Nanobody variants against a hydrogenase nickel incorporation protein

The target was a hydrogenase nickel incorporation protein from Bacillota, or possibly one domain of it. The site combined a helical face, a strand and nearby loops, and the binder was a nanobody of 118 residues. All structures and binding outcomes here were computed, and none was measured.

Target sequence: MHDMILLSKISRTLSECCSSNKILKIGKVVIAVNSYSHVNENNLYDYLRNYNEDITDESTEVKIEIENLPNQMAIIKNIEGYQYEDEK

Starting nanobody: EVKLVESGGGLVQPGGSLRLSCAASGFISGIIMMGWYRQTPGKQRDLVADIFRSGETFYGDSVKGRFTISRDNTKNTVYLQMNSLKPEDTAVYYCAAVYMGLTLYLYWGQGTQVTVSS

Predicted complex (target, then binder):
């Protein structure tokens, strides 16, 4: 319940960011959450591979940082990705 | 830069209703999410409601079914309709916006007090 809300919001935010920045695959992403969050690198990675399979792969690196943020809020601190040349 | 102006807070009896408004101005085309968070002294700000650019909404568990977030895109304003208010809803309510520039930026309003008391 609580973990699903935050995970869903991170997934939505990443989809918007990747679309807007023309990122086809995430190589590395750094997400900030507060110290009370149950979201960690493992469960976020699993969630993204299940719900954002189109923009992640098995080598996608997920890092979590702790910041003084509201409960149920996550902020993308950094996103690194790449595009394939055969988009024509 | 984004500026957020909240209105609509006040004192209300248990069971009553309030409607909060938050008007966004400035460089608003990059906003991907707006929402409401609330804070009581000594605690972190908690999610009340978010609305994404897509229209998708999220609610905190304690307000689900009682509060509704909506957006008027013609005025760049989000609303929080608060029904069946309880003393536990007493808090400062902050409007928030997430802006996507080169990085993500978080903007806050100044907060509006909501007090639910007999």
């Amino acid at each position: 319940m609580h973990d699903m809300i935050l995970l869903s919001k991170i997934s939505r935010t990443l989809s918007e960011c990747c679309s807007s920045n023309k990122i086809l695959k995430i190589g590395k992403v750094v997400i900030a959450v507060n110290s009370y969050s149950h979201v960690n690198e493992n469960n976020l990675y699993d969630y993204l591979r299940n719900y954002n399979e189109d923009i992640t792969d098995e080598s996608t690196e997920v890092k979590i940082e702790i910041e003084n943020l509201p409960n149920q809020m996550a902020i993308i601190k950094n996103i690194e990705g790449y595009q394939y040349e055969d988009e024509k | 830069e984004v500026k957020l102006v909240e209105s609509g807070g006040g004192l209300v009896q248990p069971g009553g209703s309030l409607r909060l408004s938050c008007a966004a101005s400035g460089f608003i085309s990059g906003i991907i999410m707006m929402g409401w968070y609330r804070q009581t002294p000594g605690k972190q700000r908690d999610l009340v409601a978010d609305i994404f650019r897509s229209g998708e909404t999220f609610y905190g568990d304690s307000v689900k079914g009682r509060f509704t977030i909506s957006r008027d895109n013609t005025k760049n304003t989000v609303y929080l309709q608060m029904n069946s208010l309880k003393p536990e809803d007493t808090a400062v309510y902050y409007c928030a916006a997430v802006y996507m520039g080169l990085t993500l930026y978080l903007y806050w309003g100044q907060g509006t007090q909501v007090t639910v008391s007999s």

Numbering ran sequentially along each chain and did not follow an antibody scheme. On the target, the helical face extended from I5 to N21, the strand contributed I75 to I79, and the loops supplied I23, Y36 and N68 to M73. In the starting model, the binder's CDR2 lay against the helix, its framework met the loops, and its CDR3 reached helix, strand and loop. Each variant was built on and compared with the template, meaning the best design up to that point.

D50G, in the binder's CDR2, scored far below the starting template. The aspartate had formed a salt bridge with target K9, and with glycine the complex could not be modelled reliably. Removing the side chain presumably deprived the lysine of its countercharge.

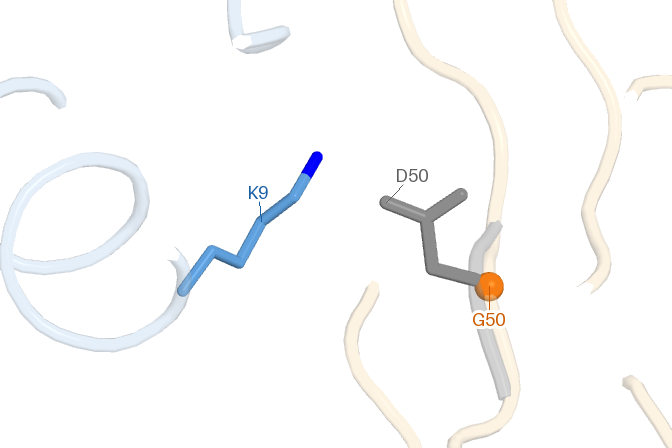
Binder mutation D50G is laid onto the earlier design's pose beside target K9, with the old side chain in gray, the new residue in orange and the target in blue. Each close-up shows one of several predicted models, with close polar atoms joined by dashes; the discussion ignores those that don't recur across predictions.

With A96L, at the base of CDR3, predicted affinity fell steeply. The alanine had no consistent contact with the target, and the leucine variant gave no dependable binding geometry, so the contacts did not explain the loss. A larger side chain may have crowded its surroundings.

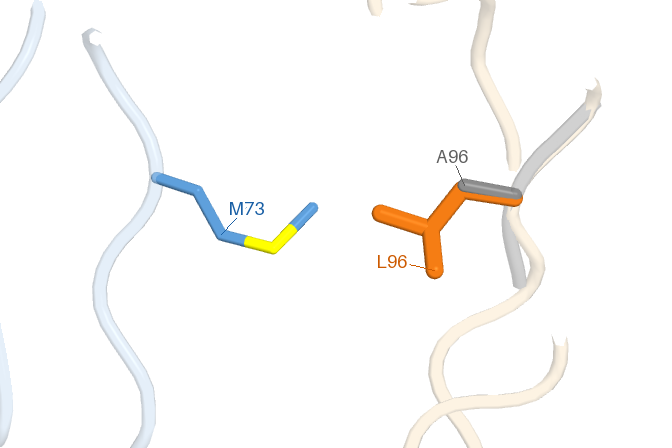
A96L is laid onto the earlier design's pose, with target M73 drawn.

F52T, in CDR2, was strongly disfavored by the calculation. The phenylalanine had rested against target K9 and R12, whose long side chains offer a ring some surface to lie on despite their charge. Threonine was probably too short to cover them, and the binder's placement became uncertain.

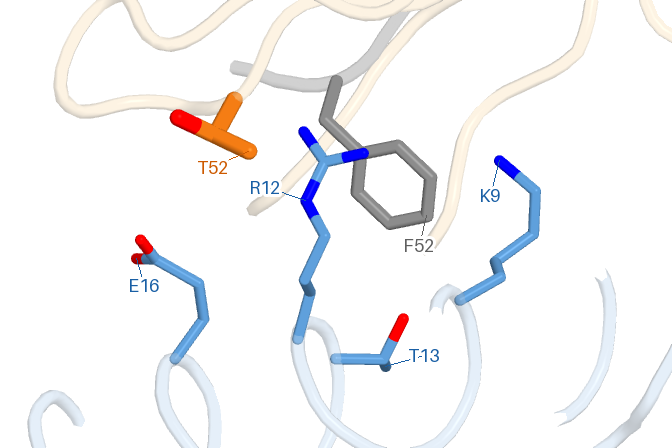
F52T is shown with target K9, R12, T13 and E16.

Methionine at the same position, F52M, also scored far below the template. No trustworthy model of the complex emerged. Since methionine is long and nonpolar, the result suggested that hydrophobicity alone could not replace a flat ring against target K9 and R12.

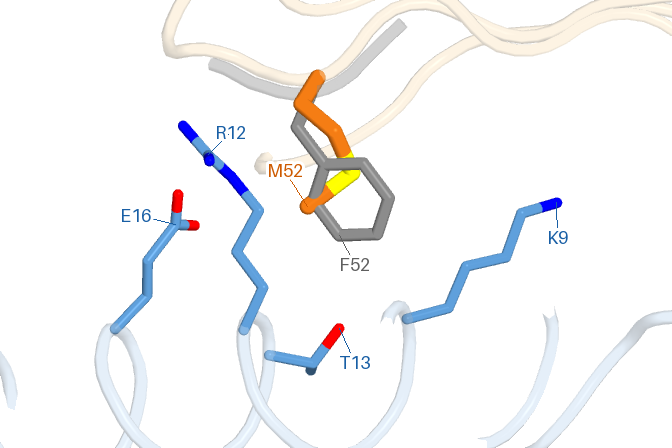
Target K9, R12, T13 and E16 are drawn around binder mutation F52M.

F52H was predicted to be very damaging. Histidine kept a flat ring at the position facing target K9 and R12, yet the binder could not be placed with confidence. Its smaller, more polar ring seemed a poor substitute for the phenyl group.

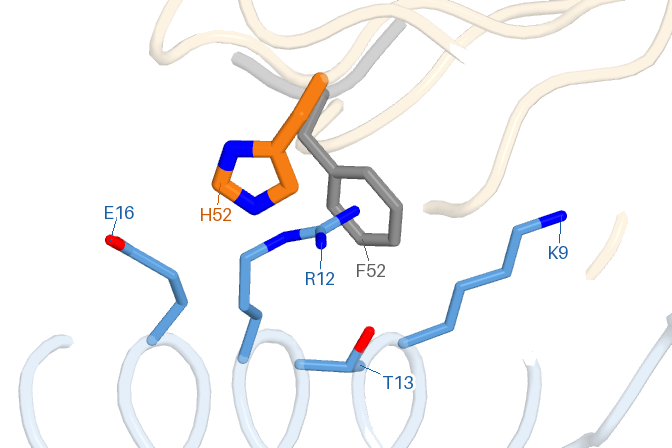
This close-up shows F52H near target K9, R12, T13 and E16.

Predicted affinity fell with F52D too, though less severely. Again the ring was gone and the binding mode was unresolved. Attraction between the carboxylate and target K9 or R12 might have softened the loss, but there were no reliable contacts to confirm this. The template kept F52.

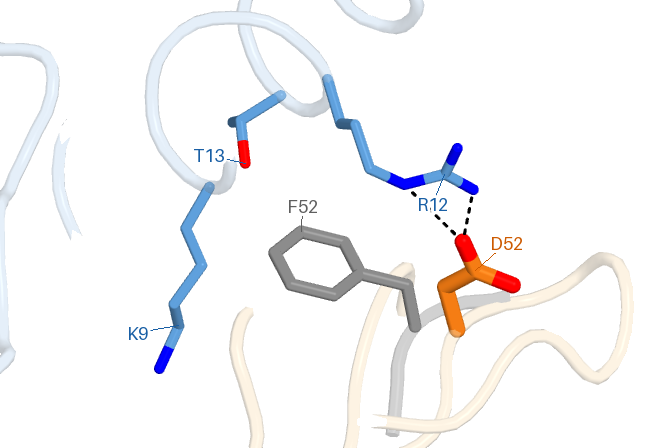
F52D appears alongside target K9, R12 and T13.

F58E, further along CDR2, was heavily disfavored. The phenylalanine had covered target I5, S8 and K9, whereas the glutamate variant had no convincing docked arrangement. This patch of helix apparently called for nonpolar coverage, which an acid could not supply even with a lysine nearby.

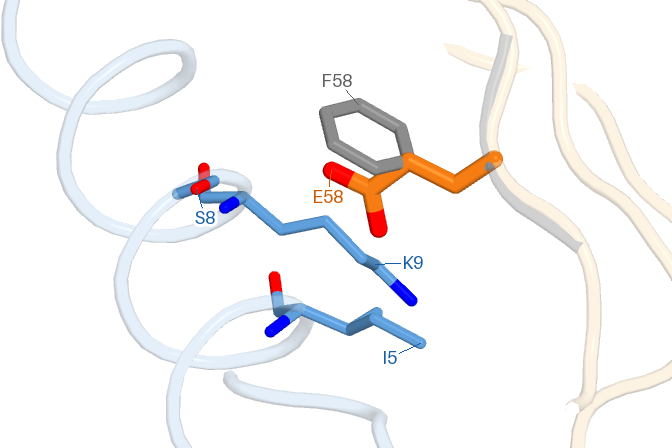
F58E is overlaid on the earlier design's pose with target I5, S8 and K9.

For D50W, predicted affinity dropped sharply. Tryptophan could not reproduce the salt bridge to target K9, and the calculation settled on no reliable complex. Its bulk may have added a penalty, but loss of charge was the simpler explanation, since glycine had fared similarly.

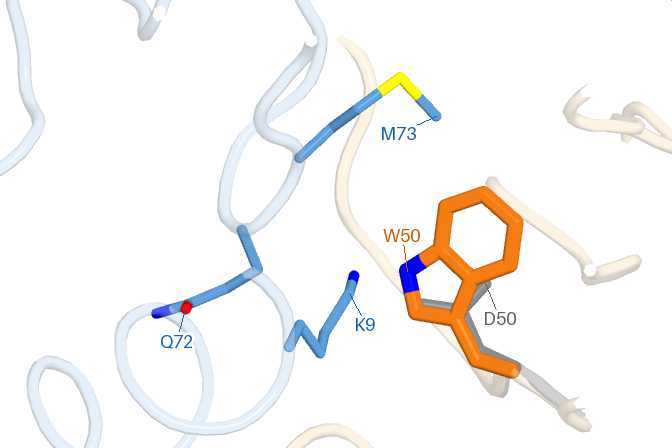
D50W is placed on the earlier design's pose among target K9, Q72 and M73.

L104Q, in CDR3, scored far above the template. Leucine had made nonpolar contact with target C17 and I76. Glutamine stayed against I76 and hydrogen bonded to its backbone through both main chain and side chain. Elsewhere, binder L102 gained a main-chain hydrogen bond with target I79 and contact with N21, and binder V98 met target I75. Binder M100 lost target C17, and binder W108 lost target M73. An exposed strand edge offers unpaired backbone groups, and the amide probably helped align CDR3 along them. L104Q was carried forward.

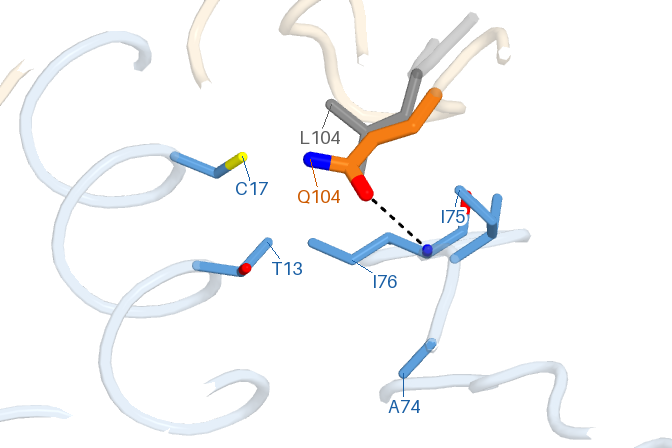
L104Q is shown with target T13, C17, A74, I75 and I76.

On this new template, Q104I was predicted to be highly damaging. Isoleucine had no polar group to replace the glutamine's bond to the backbone of target I76, and no credible interface was obtained. Like the comparison with leucine, this pointed to a need for side-chain hydrogen bonding here.

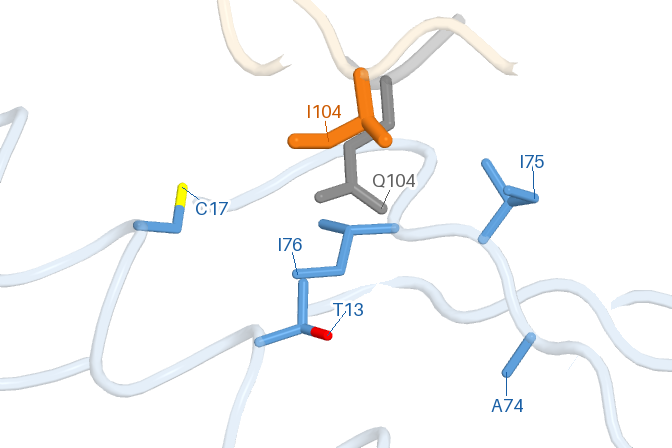
Target T13, C17, A74, I75 and I76 surround binder mutation Q104I.

L102P, also in CDR3, was predicted to be tolerated, scoring about level with the template. Leucine had touched target N21 and I79 and paired with the I79 backbone, while proline made no lasting contact. Binder T103 also lost its hydrogen bond to the backbone of target K77, and binder M100 exchanged target S20 for C17. The contacts did not explain why these losses cost so little. The template kept L102.

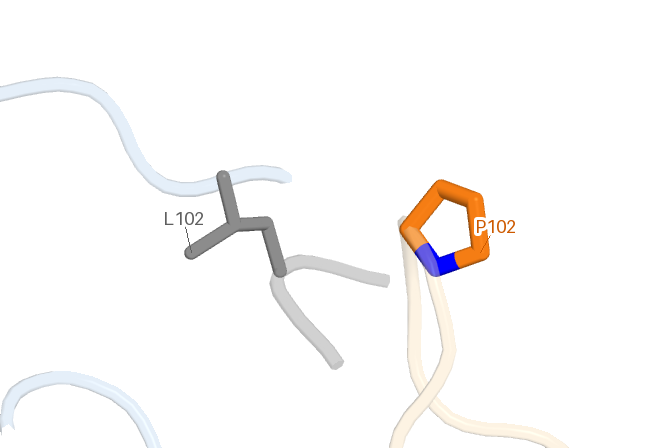
L102P is shown with the old binder laid onto the new pose and no target residue close enough to draw.

With I32L, in CDR1, predicted affinity rose. In the template, isoleucine had leaned on target E16 alone, whereas leucine reached both T13 and E16, about a helical turn apart. Binder M100 also regained target C17. Moving the branch point one carbon outward plausibly gave a closer fit to the helix without changing size. I32L joined L104Q in the template.

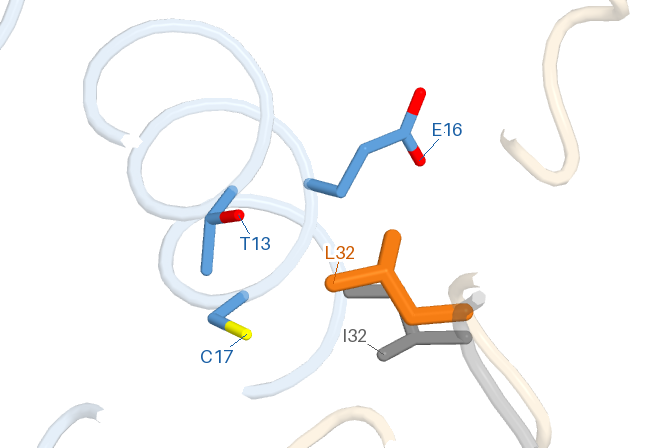
I32L appears beside target T13, E16 and C17.

D50Q scored far below that template. Glutamine still reached target K9, but with a neutral hydrogen bond in place of the salt bridge. Binder Y37 lost its own hydrogen bond to K9, and binder L32 and D46 came away from target E16 and N71, respectively. Together with the glycine and tryptophan variants, this implied that the negative charge mattered and that polarity alone was insufficient.

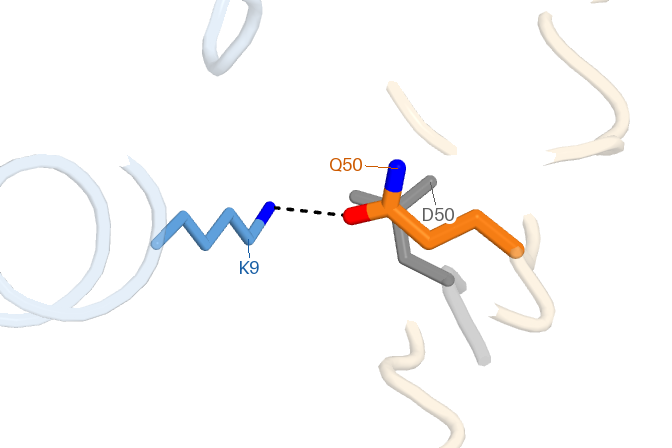
This view shows D50Q and target K9.

The calculation disfavored T103M in CDR3. Threonine had hydrogen bonded to the backbone of target K77, while methionine only grazed I76 and K77. The main-chain bond between binder L102 and target I79 disappeared as well, suggesting that the hydroxyl helped hold this stretch of the loop against the strand.

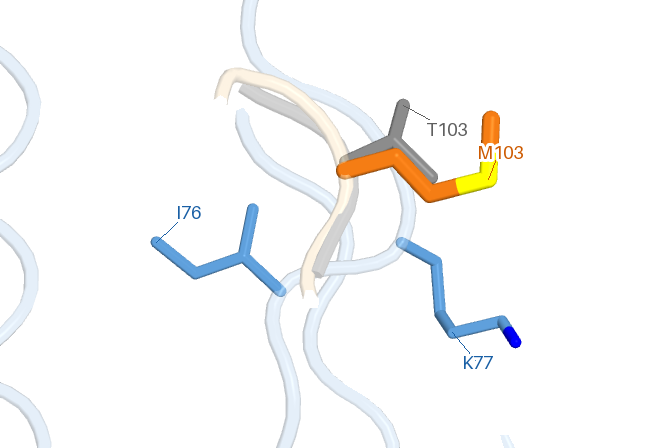
T103M is drawn with target I76 and K77.

G101S, in the same loop, was predicted to be advantageous. Serine, like glycine before it, made only glancing contact with target C17, N21 and I76, so its own contacts did not account for the gain. Elsewhere, binder M33 met target M73, binder L102 reached target I23, and binder Q104 took over from V98 against target I75. Binder M100 lost target C17, and L102 lost its backbone bond to target I79. Serine is less flexible than glycine and may have steadied a useful loop shape. G101S was added to the template.

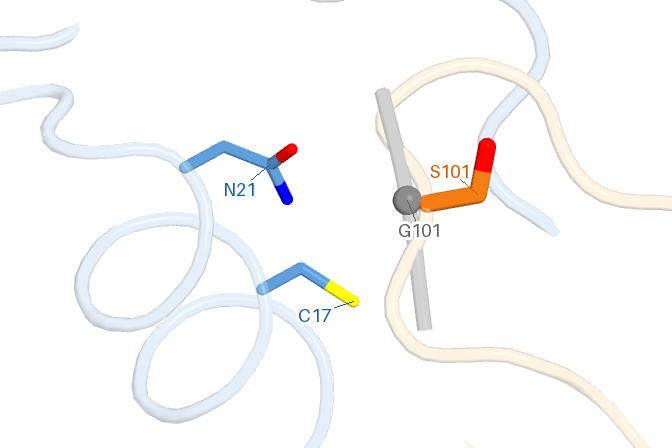
G101S is shown near target C17 and N21.

Returning to the starting residue with Q104L made predicted affinity fall a long way. Leucine still lay against target I75 and I76, but the glutamine's hydrogen bonds were gone, and binder L102 separated from target N21, I23 and I79. Binder T103 gained a bond to the target I76 backbone and binder M100 recovered target C17, without making up the difference. The glutamine thus appeared to support neighboring CDR3 contacts as well as its own.

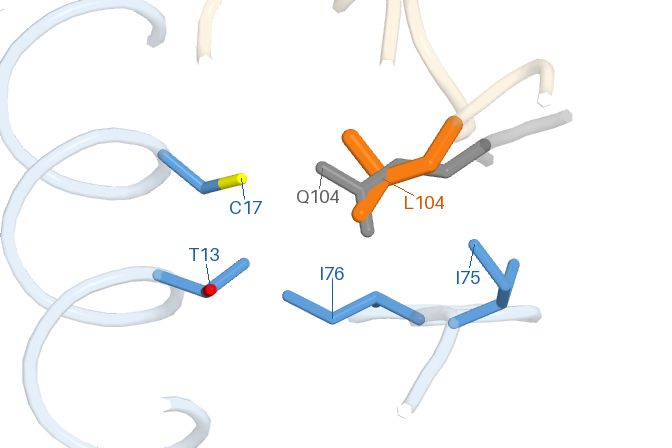
Q104L is pictured among target T13, C17, I75 and I76.

T103V was strongly disfavored. Valine resembles threonine in shape but has a methyl in place of the hydroxyl, and it merely brushed target I76 and K77, with no bond to the K77 backbone. Binder M33, L102 and L106 lost target M73, I23 and P70, respectively, while binder V98 and M100 picked up target I75 and C17. As with methionine, the missing hydroxyl was the likely cause.

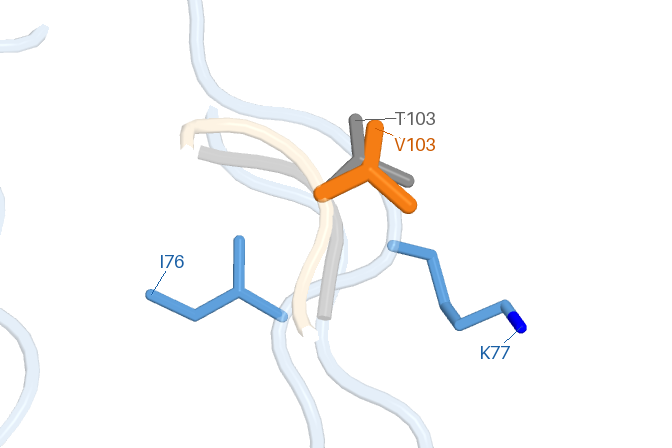
Target I76 and K77 are drawn beside binder mutation T103V.

Q104Y scored far below the template. Tyrosine kept contact with target I75 and I76, but hydrogen bonded to the backbone of A74 instead of I76. Binder F52, R53 and W108 gained contacts with target T13, S20 and M73, respectively, while binder L32, M100 and M33 lost those same partners. A polar group was apparently not enough, and glutamine's length and geometry seemed better matched to the I76 backbone.

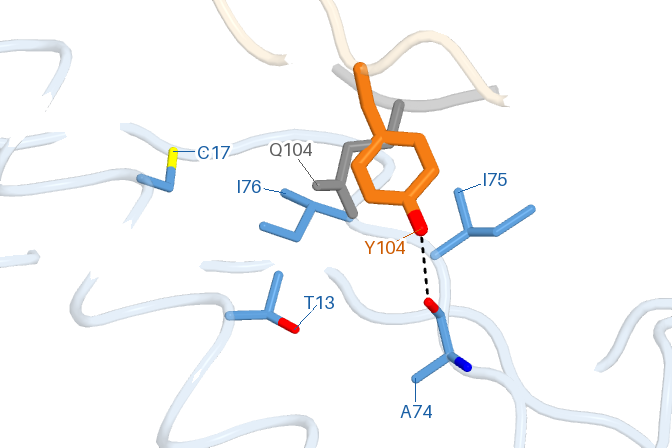
Q104Y is shown with target T13, C17, A74, I75 and I76.

The best design overall was I32L+G101S+L104Q. It scored far above the starting nanobody, and its interface was predicted with confidence.

Final nanobody: EVKLVESGGGLVQPGGSLRLSCAASGFISGILMMGWYRQTPGKQRDLVADIFRSGETFYGDSVKGRFTISRDNTKNTVYLQMNSLKPEDTAVYYCAAVYMSLTQYLYWGQGTQVTVSS

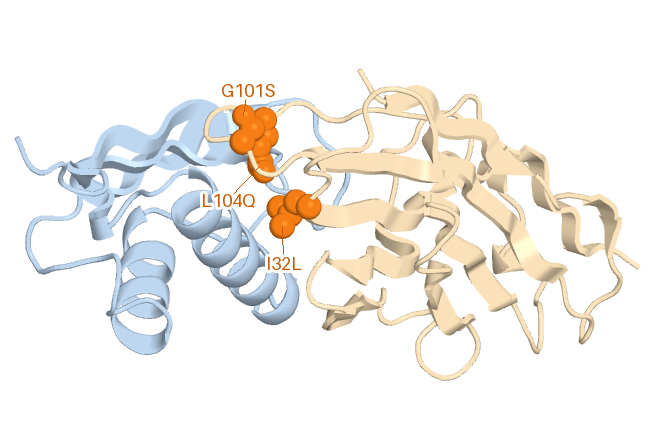
The whole final complex is shown with the target in pale blue, the binder in pale orange and the side chains that differ from the start as orange spheres.

Along the target strand, the predictions favored a CDR3 that hydrogen bonded to the backbone, with binder Q104 engaging target I76 and binder T103 engaging target K77. Serine was preferred to glycine at binder position 101, while position 102 tolerated proline. Along the helix, they favored an acid at binder position 50 for target K9, phenylalanine at 52 over target K9 and R12, phenylalanine at 58 over target I5, S8 and K9, and leucine at 32 against target T13 and E16. The final model also paired binder E56 with target R12 and set framework residues, including Y37, R45 and W108, against the target loop from P70 to M73, although these positions were not varied.

The changes to avoid in the binder, by these calculations, were removing the charge at 50, replacing the phenyl ring at 52 or 58, enlarging A96 to leucine, and putting nonpolar side chains at 103 or 104 or tyrosine at 104. Although the target strand was rich in isoleucine, the predictions favored polar side chains placed to meet its backbone.